Designing a nanobody against bacterial initiation factor IF-1

A leucine on an exposed strand of bacterial translation initiation factor IF-1 marked the site for this nanobody, offering a hydrophobic foothold among charged neighbors. The site also took in a stretch bearing a glutamate and a lysine, and a loop with two prolines and a tyrosine.

Target sequence: MRPGGSRPDRTRGERQSNEGKLEFQGLVTEALPNAMFRVTCETEKLDVLASISGRMRRFFIKILPGDRVTVEVSPYDPNRGRITYRHK

Starting nanobody: QVQLQESGGGLVQAGGSLRLSCTTSGRSFLIIILSWFRQAPGEEREFVGAIFSQSGNAYYADSVKGRFTISRDNAKNTFYLQMNSLKTEDTAVYYCAANARPTPSSGPTPKYWGQGTQVTVSS

The two are predicted to dock like this:
């Protein structure tokens, strides 16, 4: 069988799902236009520009500076991420 | 800024083990994330795993989880990829890459790449 990289015709049925995603918890430090947010993880010394997930947007989850959140980032571009969960 | 050099690649039998090193130099203390990637001939580059420099937390692609381990030795400015239970499909050129904290001269979170080291797993 010819390898097609990450093509969907591989026997696993999906394109290496979850591959390459990192998660951390961080603090929202700034709300920006177009539903973007700056999130800082002091433990990892990482500062990320993040959007909210489509699910959170559909459920009208409000994110404010000071909120603690979970962010997914790609190791290819960890300057950008997606907020997937808001903690209490 | 930050320089990266991989070493430790070579030929190994399936089922064997190999440890790769990524030696960092320059302003290595700025490294936030150290990642390993691999690319086989004719294929797209694939994420293998990453380690956060401060916490030591590591993350792995599903295809290598349980077989590969990323670690570091701060005294030697070196990160390691320990590869166990190697399979022929692990054959690739392996690269380390680092995301570093910005400085005035570096711009936003810059990324640095090594030149790669060949790993060949024979059956």
């Amino acid at each position: 069988m010819r390898p097609g990289g990450s093509r969907p015709d591989r026997t696993r049925g999906e394109r290496q799902s979850n591959e390459g995603k990192l998660e951390f918890q961080g603090l929202v430090t700034e709300a920006l236009p177009n539903a973007m947010f700056r999130v800082t993880c002091e433990t990892e010394k990482l500062d990320v520009l993040a959007s909210i997930s489509g699910r959170m947007r559909r459920f009208f989850i409000k994110i404010l500076p000071g909120d603690r959140v979970t962010v997914e980032v790609s190791p290819y571009d960890p300057n950008r991420g997606r907020i997937t969960y808001r903690h209490k | 800024q930050v320089q990266l050099q991989e070493s430790g690649g070579g030929l190994v039998q399936a089922g064997g083990s190999l440890r790769l090193s990524c030696t960092t130099s320059g302003r290595s203390f700025l490294i936030i994330i150290l990642s390993w990637f691999r690319q086989a001939p004719g294929e797209e580059r694939e994420f293998v795993g990453a380690i956060f420099s401060q916490s030591g937390n590591a993350y792995y692609a599903d295809s290598v989880k349980g077989r590969f381990t990323i670690s570091r030795d701060n005294a030697k400015n070196t990160f390691y990829l320990q590869m166990n239970s190697l399979k022929t499909e692990d054959t690739a050129v392996y690269y380390c890459a680092a995301n570093a904290r910005p400085t005035p001269s570096s711009g936003p979170t810059p990324k640095y790449w090594g030149q790669g080291t060949q790993v060949t797993v024979s059956s």

Residues are numbered sequentially along each chain, without an antibody scheme. In the starting model, that leucine, target Leu22, lay against Ala50, Phe52 and Tyr59 of the nanobody's CDR2. The nanobody's framework residues Phe37 and Phe47 covered target Pro75 and Tyr76, while CDR3 reached target Pro78 and Asn79. All structures and outcomes here were computed, so statements about binding describe predicted interfaces that no experiment has checked. Each trial made substitutions in the current lead, the best nanobody up to that point.

1. S35R put an arginine in place of CDR1 Ser35, which had no lasting contact with the target. The substitution was expected to hurt binding. The variant could not be placed on IF-1 with confidence, so any explanation is tentative, but a long, charged side chain may have found too little room near the target's Pro75 loop.

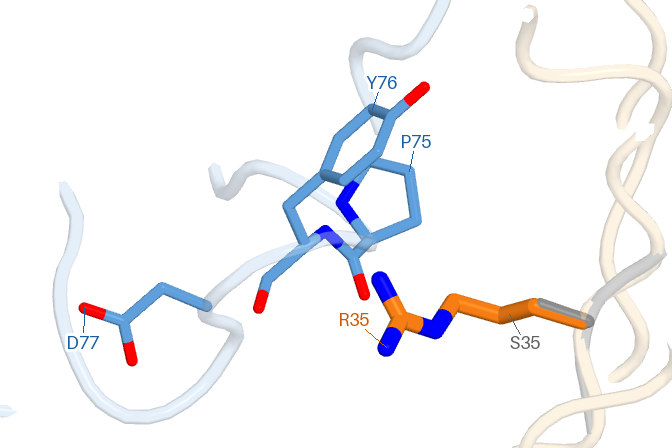
S35R overlaid on the earlier pose, with the old side chain in gray, the new one in orange and target Pro75, Tyr76 and Asp77 in blue. The close-ups each come from a single predicted structure, whose polar contacts are dashed; the discussion ignores those that don't recur across predictions.

2. F29Y+K111L changed CDR1 Phe29, which made no steady contact, and CDR3 Lys111, which hydrogen-bonded to the backbone of target Pro75. Together they were expected to help, and the variant became the current lead. Tyr29 stayed off the target, and Leu111 only grazed target Pro75 and Tyr76. Binder Asn99 picked up a hydrogen bond to the Pro75 backbone, binder Gln54 traded target Thr43 for Lys45, and binder Phe47 lost its contacts with target Tyr76. Leucine may have suited the two nearby rings better than lysine did, although neither substitution was tested alone.

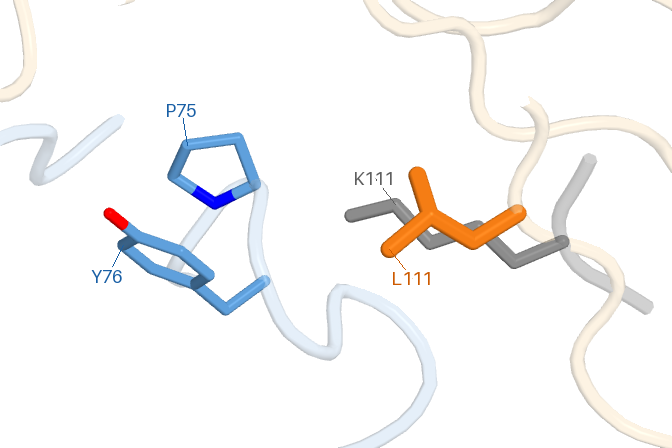
K111L beside target Pro75 and Tyr76.

3. F52M replaced the CDR2 ring that rested on target Leu22, Glu44 and Leu46. This was expected to hurt, and Phe52 stayed. Methionine still met target Leu22 and Glu44, but it reached Phe24 in place of Leu46, and binder Tyr59 lost its hydrogen bond to the backbone of target Glu23. A flat, rigid ring probably bridged the two leucines better than a flexible chain could.

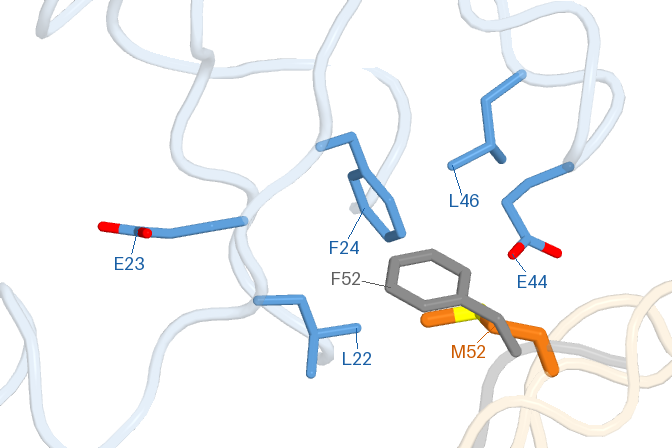
F52M among target Leu22, Glu23, Phe24, Glu44 and Leu46.

4. Y59L altered a CDR2 tyrosine that lay on target Leu22 and hydrogen-bonded to the backbone of target Glu23. The change was expected to hurt badly, and no reliable pose emerged. Leucine is hydrophobic but has neither the broad face nor the hydroxyl of tyrosine, so it plausibly gave up both packing and a polar anchor on the strand.

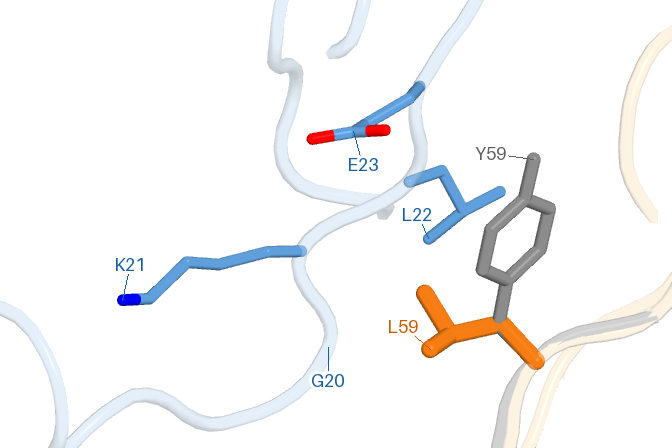
Y59L overlaid on the earlier pose, near target Gly20, Lys21, Leu22 and Glu23.

5. I32P+S55T changed CDR1 Ile32, which leaned on target Leu46, and CDR2 Ser55, which hydrogen-bonded to target Glu44. The pair was expected to hurt severely, and the variant's position on the target was left uncertain. Proline may have distorted CDR1, or threonine's extra methyl may have turned the hydroxyl away from the glutamate. The trial could not separate these possibilities.

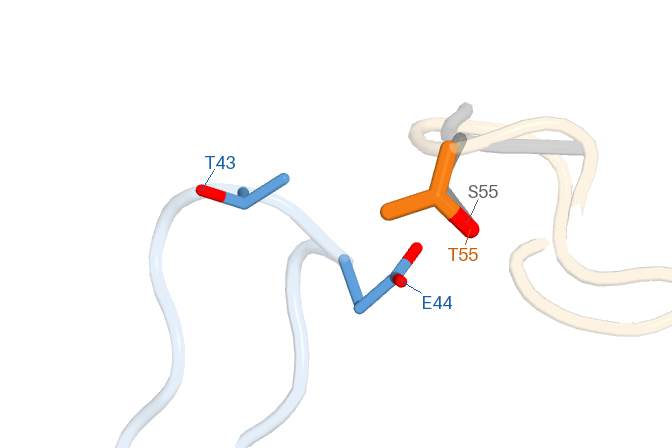
S55T overlaid on the earlier pose, next to target Thr43 and Glu44.

6. I33T+Q54P replaced CDR1 Ile33, which touched target Leu22 and Pro78, and CDR2 Gln54, which lay along target Glu44 and Lys45. These substitutions were expected to hurt a great deal, and the complex could not be modelled confidently. Threonine would have put a smaller, polar group where isoleucine linked two nonpolar parts of the site, while proline would have restricted the CDR2 backbone. Either could have been responsible.

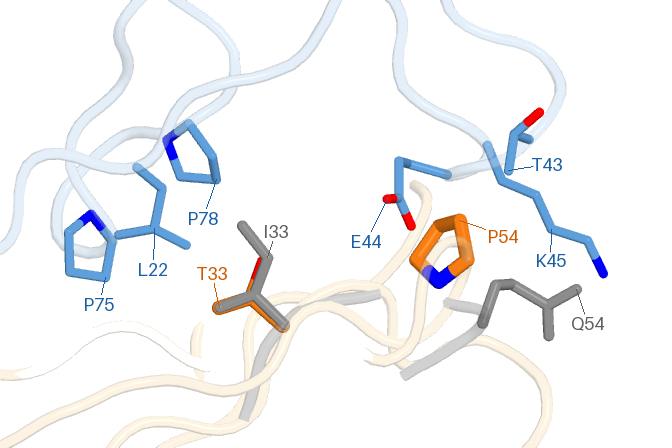
I33T+Q54P overlaid on the earlier pose, with target Leu22, Glu44, Lys45 and Pro78 among the residues drawn.

7. F52L+S55G changed two CDR2 residues that met target Glu44: Phe52, which also covered target Leu22 and Leu46, and Ser55, which supplied a hydrogen bond. The combination was expected to hurt greatly. No dependable binding arrangement was found. Removing the ring and the hydroxyl together probably left CDR2 with too little hold on this surface.

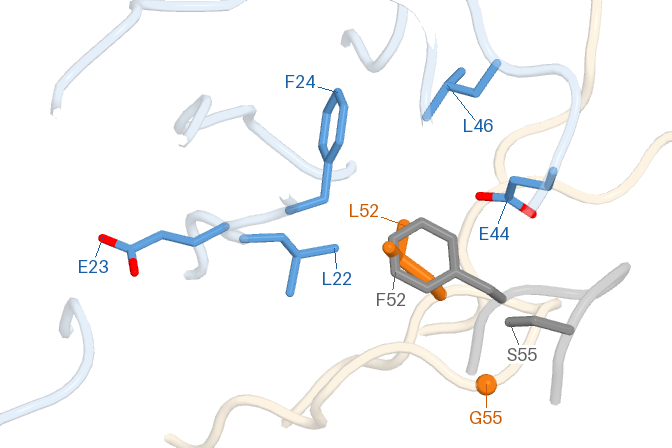
F52L+S55G with target Leu22, Glu23, Phe24, Glu44 and Leu46.

8. Q54G removed the CDR2 side chain that rested against target Glu44 and Lys45. The substitution was expected to help, and it joined the current lead. Gly54 only brushed target Thr43 and Glu44, and the nanobody shifted, bringing its Phe52 onto target Glu23 and taking its Ile32 off target Leu46. Since glycine offered so little contact, the benefit probably came from its small size or backbone freedom, which could have let the loop settle more comfortably.

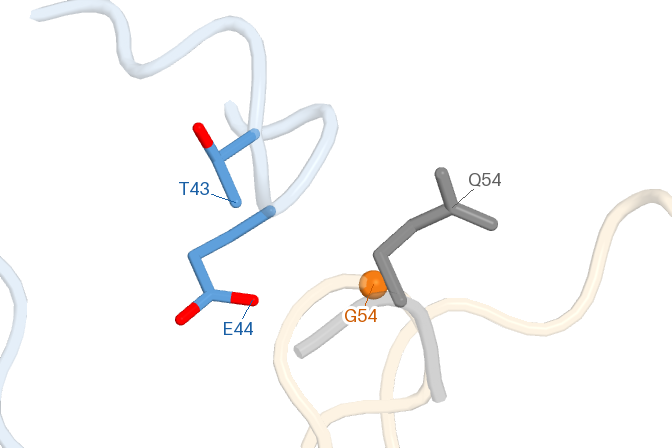
Q54G near target Thr43 and Glu44, with the earlier binder overlaid on the new pose.

9. T109V exchanged a hydroxyl for a methyl at CDR3 Thr109, which sat against target Asn79. Predicted binding was essentially unchanged, and the current lead kept threonine. In a shifted pose, valine touched both target Pro78 and Asn79, but binder Phe47 left target Glu19 and binder Pro108 lost a backbone hydrogen bond to target Asn79. The gains and losses may have cancelled, and the hydroxyl appeared dispensable at this stage.

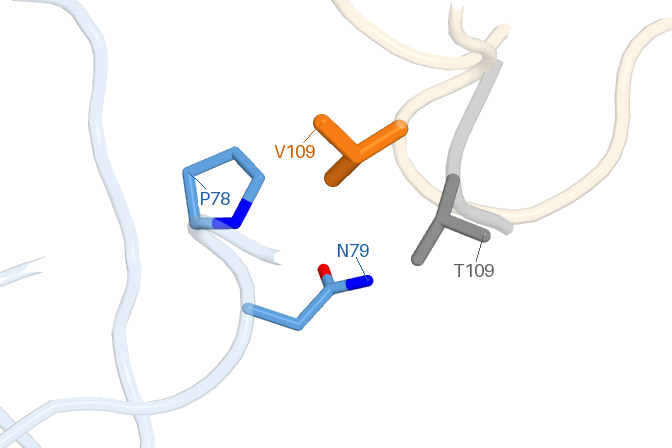
T109V beside target Pro78 and Asn79, with the earlier binder overlaid on the new pose.

10. G54R+T109Q lengthened binder Gly54, in light contact with target Thr43 and Glu44, and binder Thr109, next to target Asn79. This pair was expected to hurt badly. Gln109 hydrogen-bonded to Asn79 and binder Phe47 regained target Tyr76, but the altered pose put Arg54 near the like charge of target Lys45. Binder Ser55 lost a backbone hydrogen bond to target Glu44, binder Asn99 lost its bond to target Pro75, and binder Phe52 left target Glu23. Repulsion and these lost contacts may all have contributed.

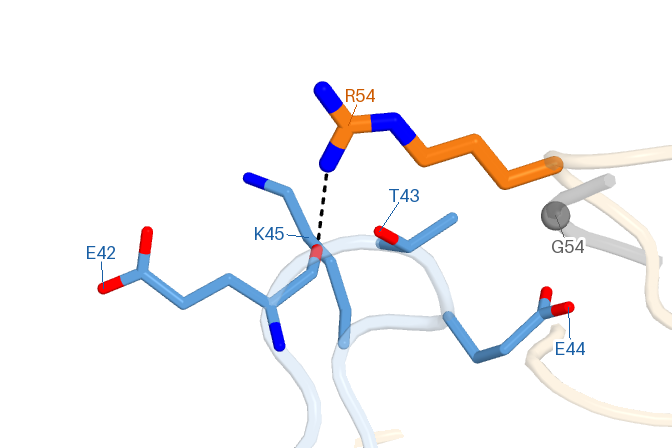
G54R with target Glu42, Thr43, Glu44 and Lys45.

11. N99T+T109L changed two CDR3 residues. Asn99 had touched target Pro75 and Pro78 and hydrogen-bonded to the Pro75 backbone, while Thr109 had touched target Asn79. The substitutions were expected to hurt. Thr99 kept only the Pro78 contact and Leu109 stayed on Asn79, as a shift returned binder Ile32 to target Leu46 and binder Phe47 to target Tyr76. Threonine was perhaps too short to reach the backbone. The earlier tolerance of valine at 109 pointed toward N99T, though it did not clear the bulkier leucine.

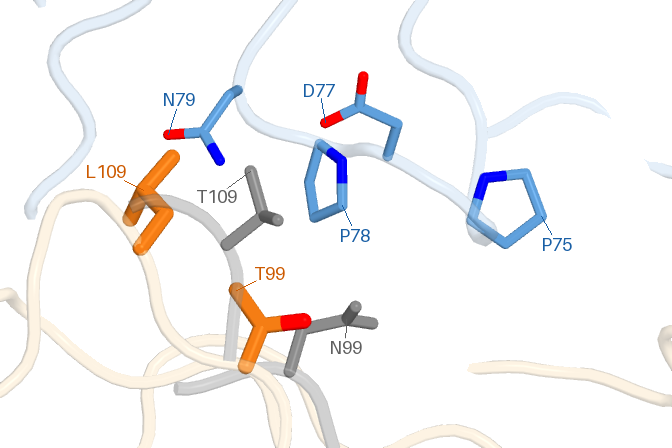
N99T+T109L along target Pro75, Asp77, Pro78 and Asn79.

12. F52L+G54R replaced binder Phe52, by then spanning target Leu22, Glu23, Glu44 and Leu46, and binder Gly54, at the edge of target Thr43 and Glu44. The two were expected to hurt severely. The pose moved, and Leu52 met target Phe24 and Glu44 but neither target leucine. Arg54 packed against and hydrogen-bonded to both Thr43 and Glu44. Such exposed polar bonds compete with water and may have been poor compensation for lost hydrophobic packing.

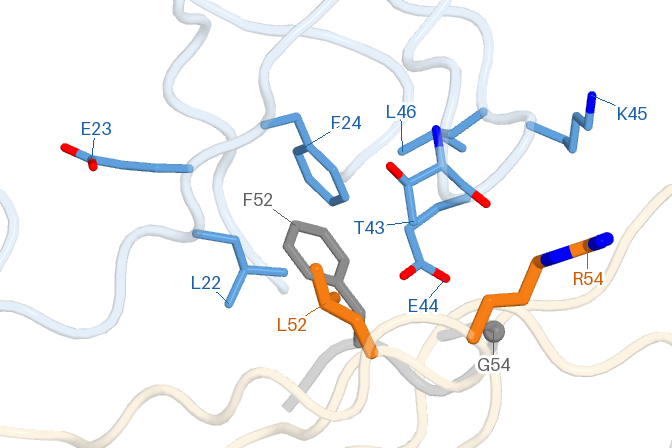
F52L+G54R with target Leu22 to Phe24 and Thr43 to Leu46.

13. T103E introduced a negative charge at CDR3 Thr103, which had no regular partner on the target. It was expected to help and was carried forward. Glu103 found no partner either, but the nanobody shifted so that its Thr109 reached target Pro78, while its Pro108 lost the backbone hydrogen bond to target Asn79. These contacts did not clearly explain the gain; an effect on loop shape or long-range electrostatics was possible.

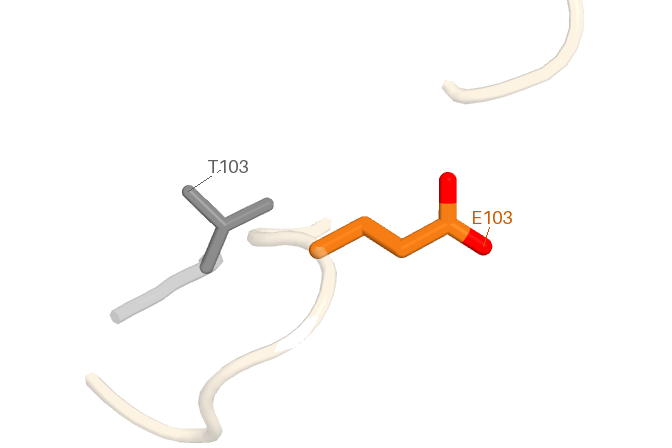
T103E, with no target residue near enough to be drawn.

14. G54R+N57K placed two positive charges in CDR2, where Gly54 skimmed target Thr43 and Glu44 and Asn57 just reached Glu44. The result was expected to hurt binding greatly. Arg54 lay along target Thr43, Glu44 and Lys45 and hydrogen-bonded to the Thr43 backbone, but Lys57 made no lasting contact and binder Phe52 lost target Leu46. All three variants with Arg54 had fared much worse, suggesting that its bulk or charge disturbed the loop, although each carried a second substitution.

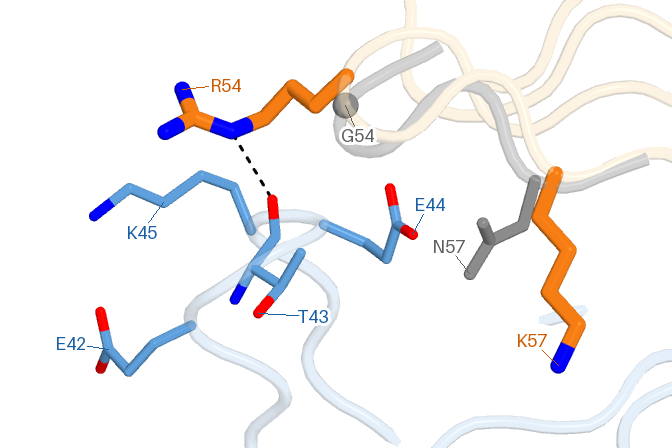
G54R+N57K near target Glu42, Thr43, Glu44 and Lys45.

15. G54A added a single methyl to the binder glycine that brushed target Thr43 and Glu44. Even this was expected to hurt. Alanine made the same faint contacts, and the framework gained packing on target Pro75 and Leu22, but binder Ser55 lost its backbone hydrogen bond to target Glu44. With glycine favored over both glutamine and alanine, the loop seemed to prefer a backbone shape or close approach that a side chain hindered.

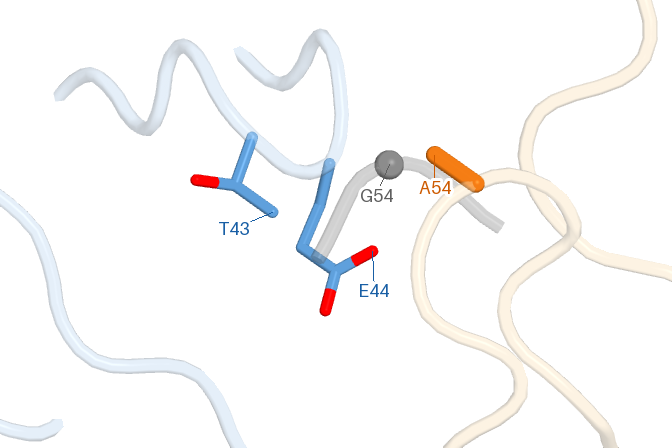
G54A beside target Thr43 and Glu44.

16. P108Q+P110K replaced two CDR3 prolines, of which Pro108 scarcely reached target Asn79 and Pro110 had no steady contact. The pair was expected to help, and this variant became the current lead. Gln108 packed against Asn79, while Lys110 stayed clear of the target. Binder Arg101 gained a hydrogen bond to the backbone of target Lys45 and binder Phe37 met target Pro75, although binder Thr109 left target Pro78. Removing the prolines may have freed CDR3 to fit better, but the credit could not be divided between them.

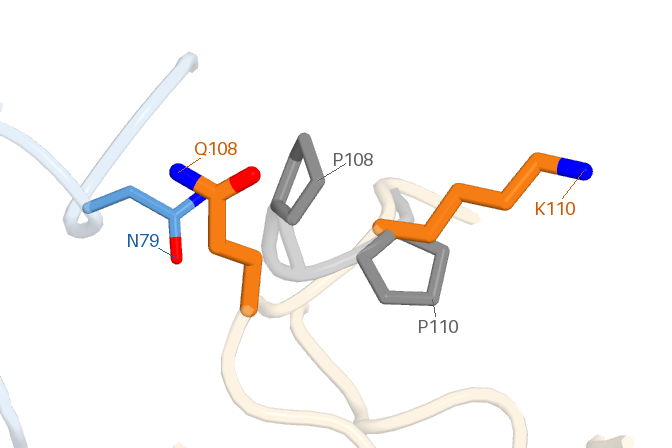
P108Q+P110K near target Asn79, with the earlier binder overlaid on the new pose.

The best design overall came from trial 16 and carried F29Y+Q54G+T103E+P108Q+P110K+K111L. Its interface was modelled with confidence, and its predicted binding was far better than that of the starting nanobody.

Final nanobody: QVQLQESGGGLVQAGGSLRLSCTTSGRSYLIIILSWFRQAPGEEREFVGAIFSGSGNAYYADSVKGRFTISRDNAKNTFYLQMNSLKTEDTAVYYCAANARPEPSSGQTKLYWGQGTQVTVSS

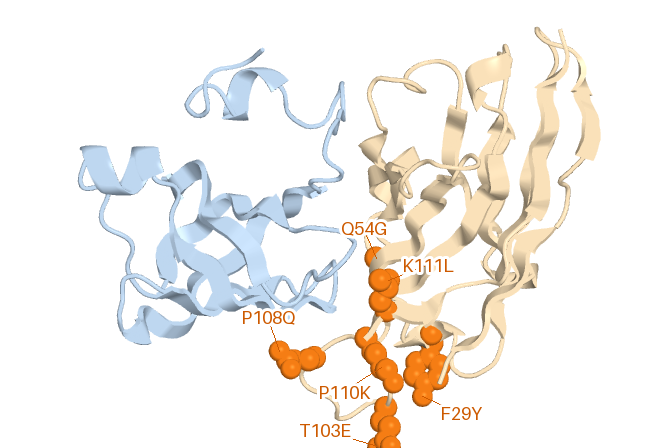
The final complex, with the target in pale blue, the binder in pale orange and the side chains that differ from the start as orange spheres.

For this target, the predictions favored aromatic cover over Leu22. Binder Phe52 bridged it to target Leu46, and binder Tyr59 combined packing with a hydrogen bond to the target Glu23 backbone, with nonpolar Ile33 and Ala50 completing the binder's patch. Beside target Glu44, they favored glycine at binder position 54, next to a Ser55 that bonded through both backbone and hydroxyl. The target's Pro75 and Tyr76 were covered by the binder's hydrophobic Phe37, Phe47, Leu111 and Trp113, while binder Asn99 bonded to that loop's backbone and binder Gln108 and Thr109 met target Asn79. Framework Tyr60, Asp62 and Lys65 also reached target Gln16 to Asn18, though their importance was untested.

The predictions argued against replacing the aromatics at binder positions 52 and 59, giving position 54 a side chain, or putting arginine at 35. Proline at 32 or 54, threonine at 33, 55 or 99, and added positive charge in CDR2 were also disfavored, but only in paired substitutions. The most room for change lay in CDR3 between positions 103 and 111, where favorable substitutions made few direct contacts and may have worked by letting their neighbors fit better.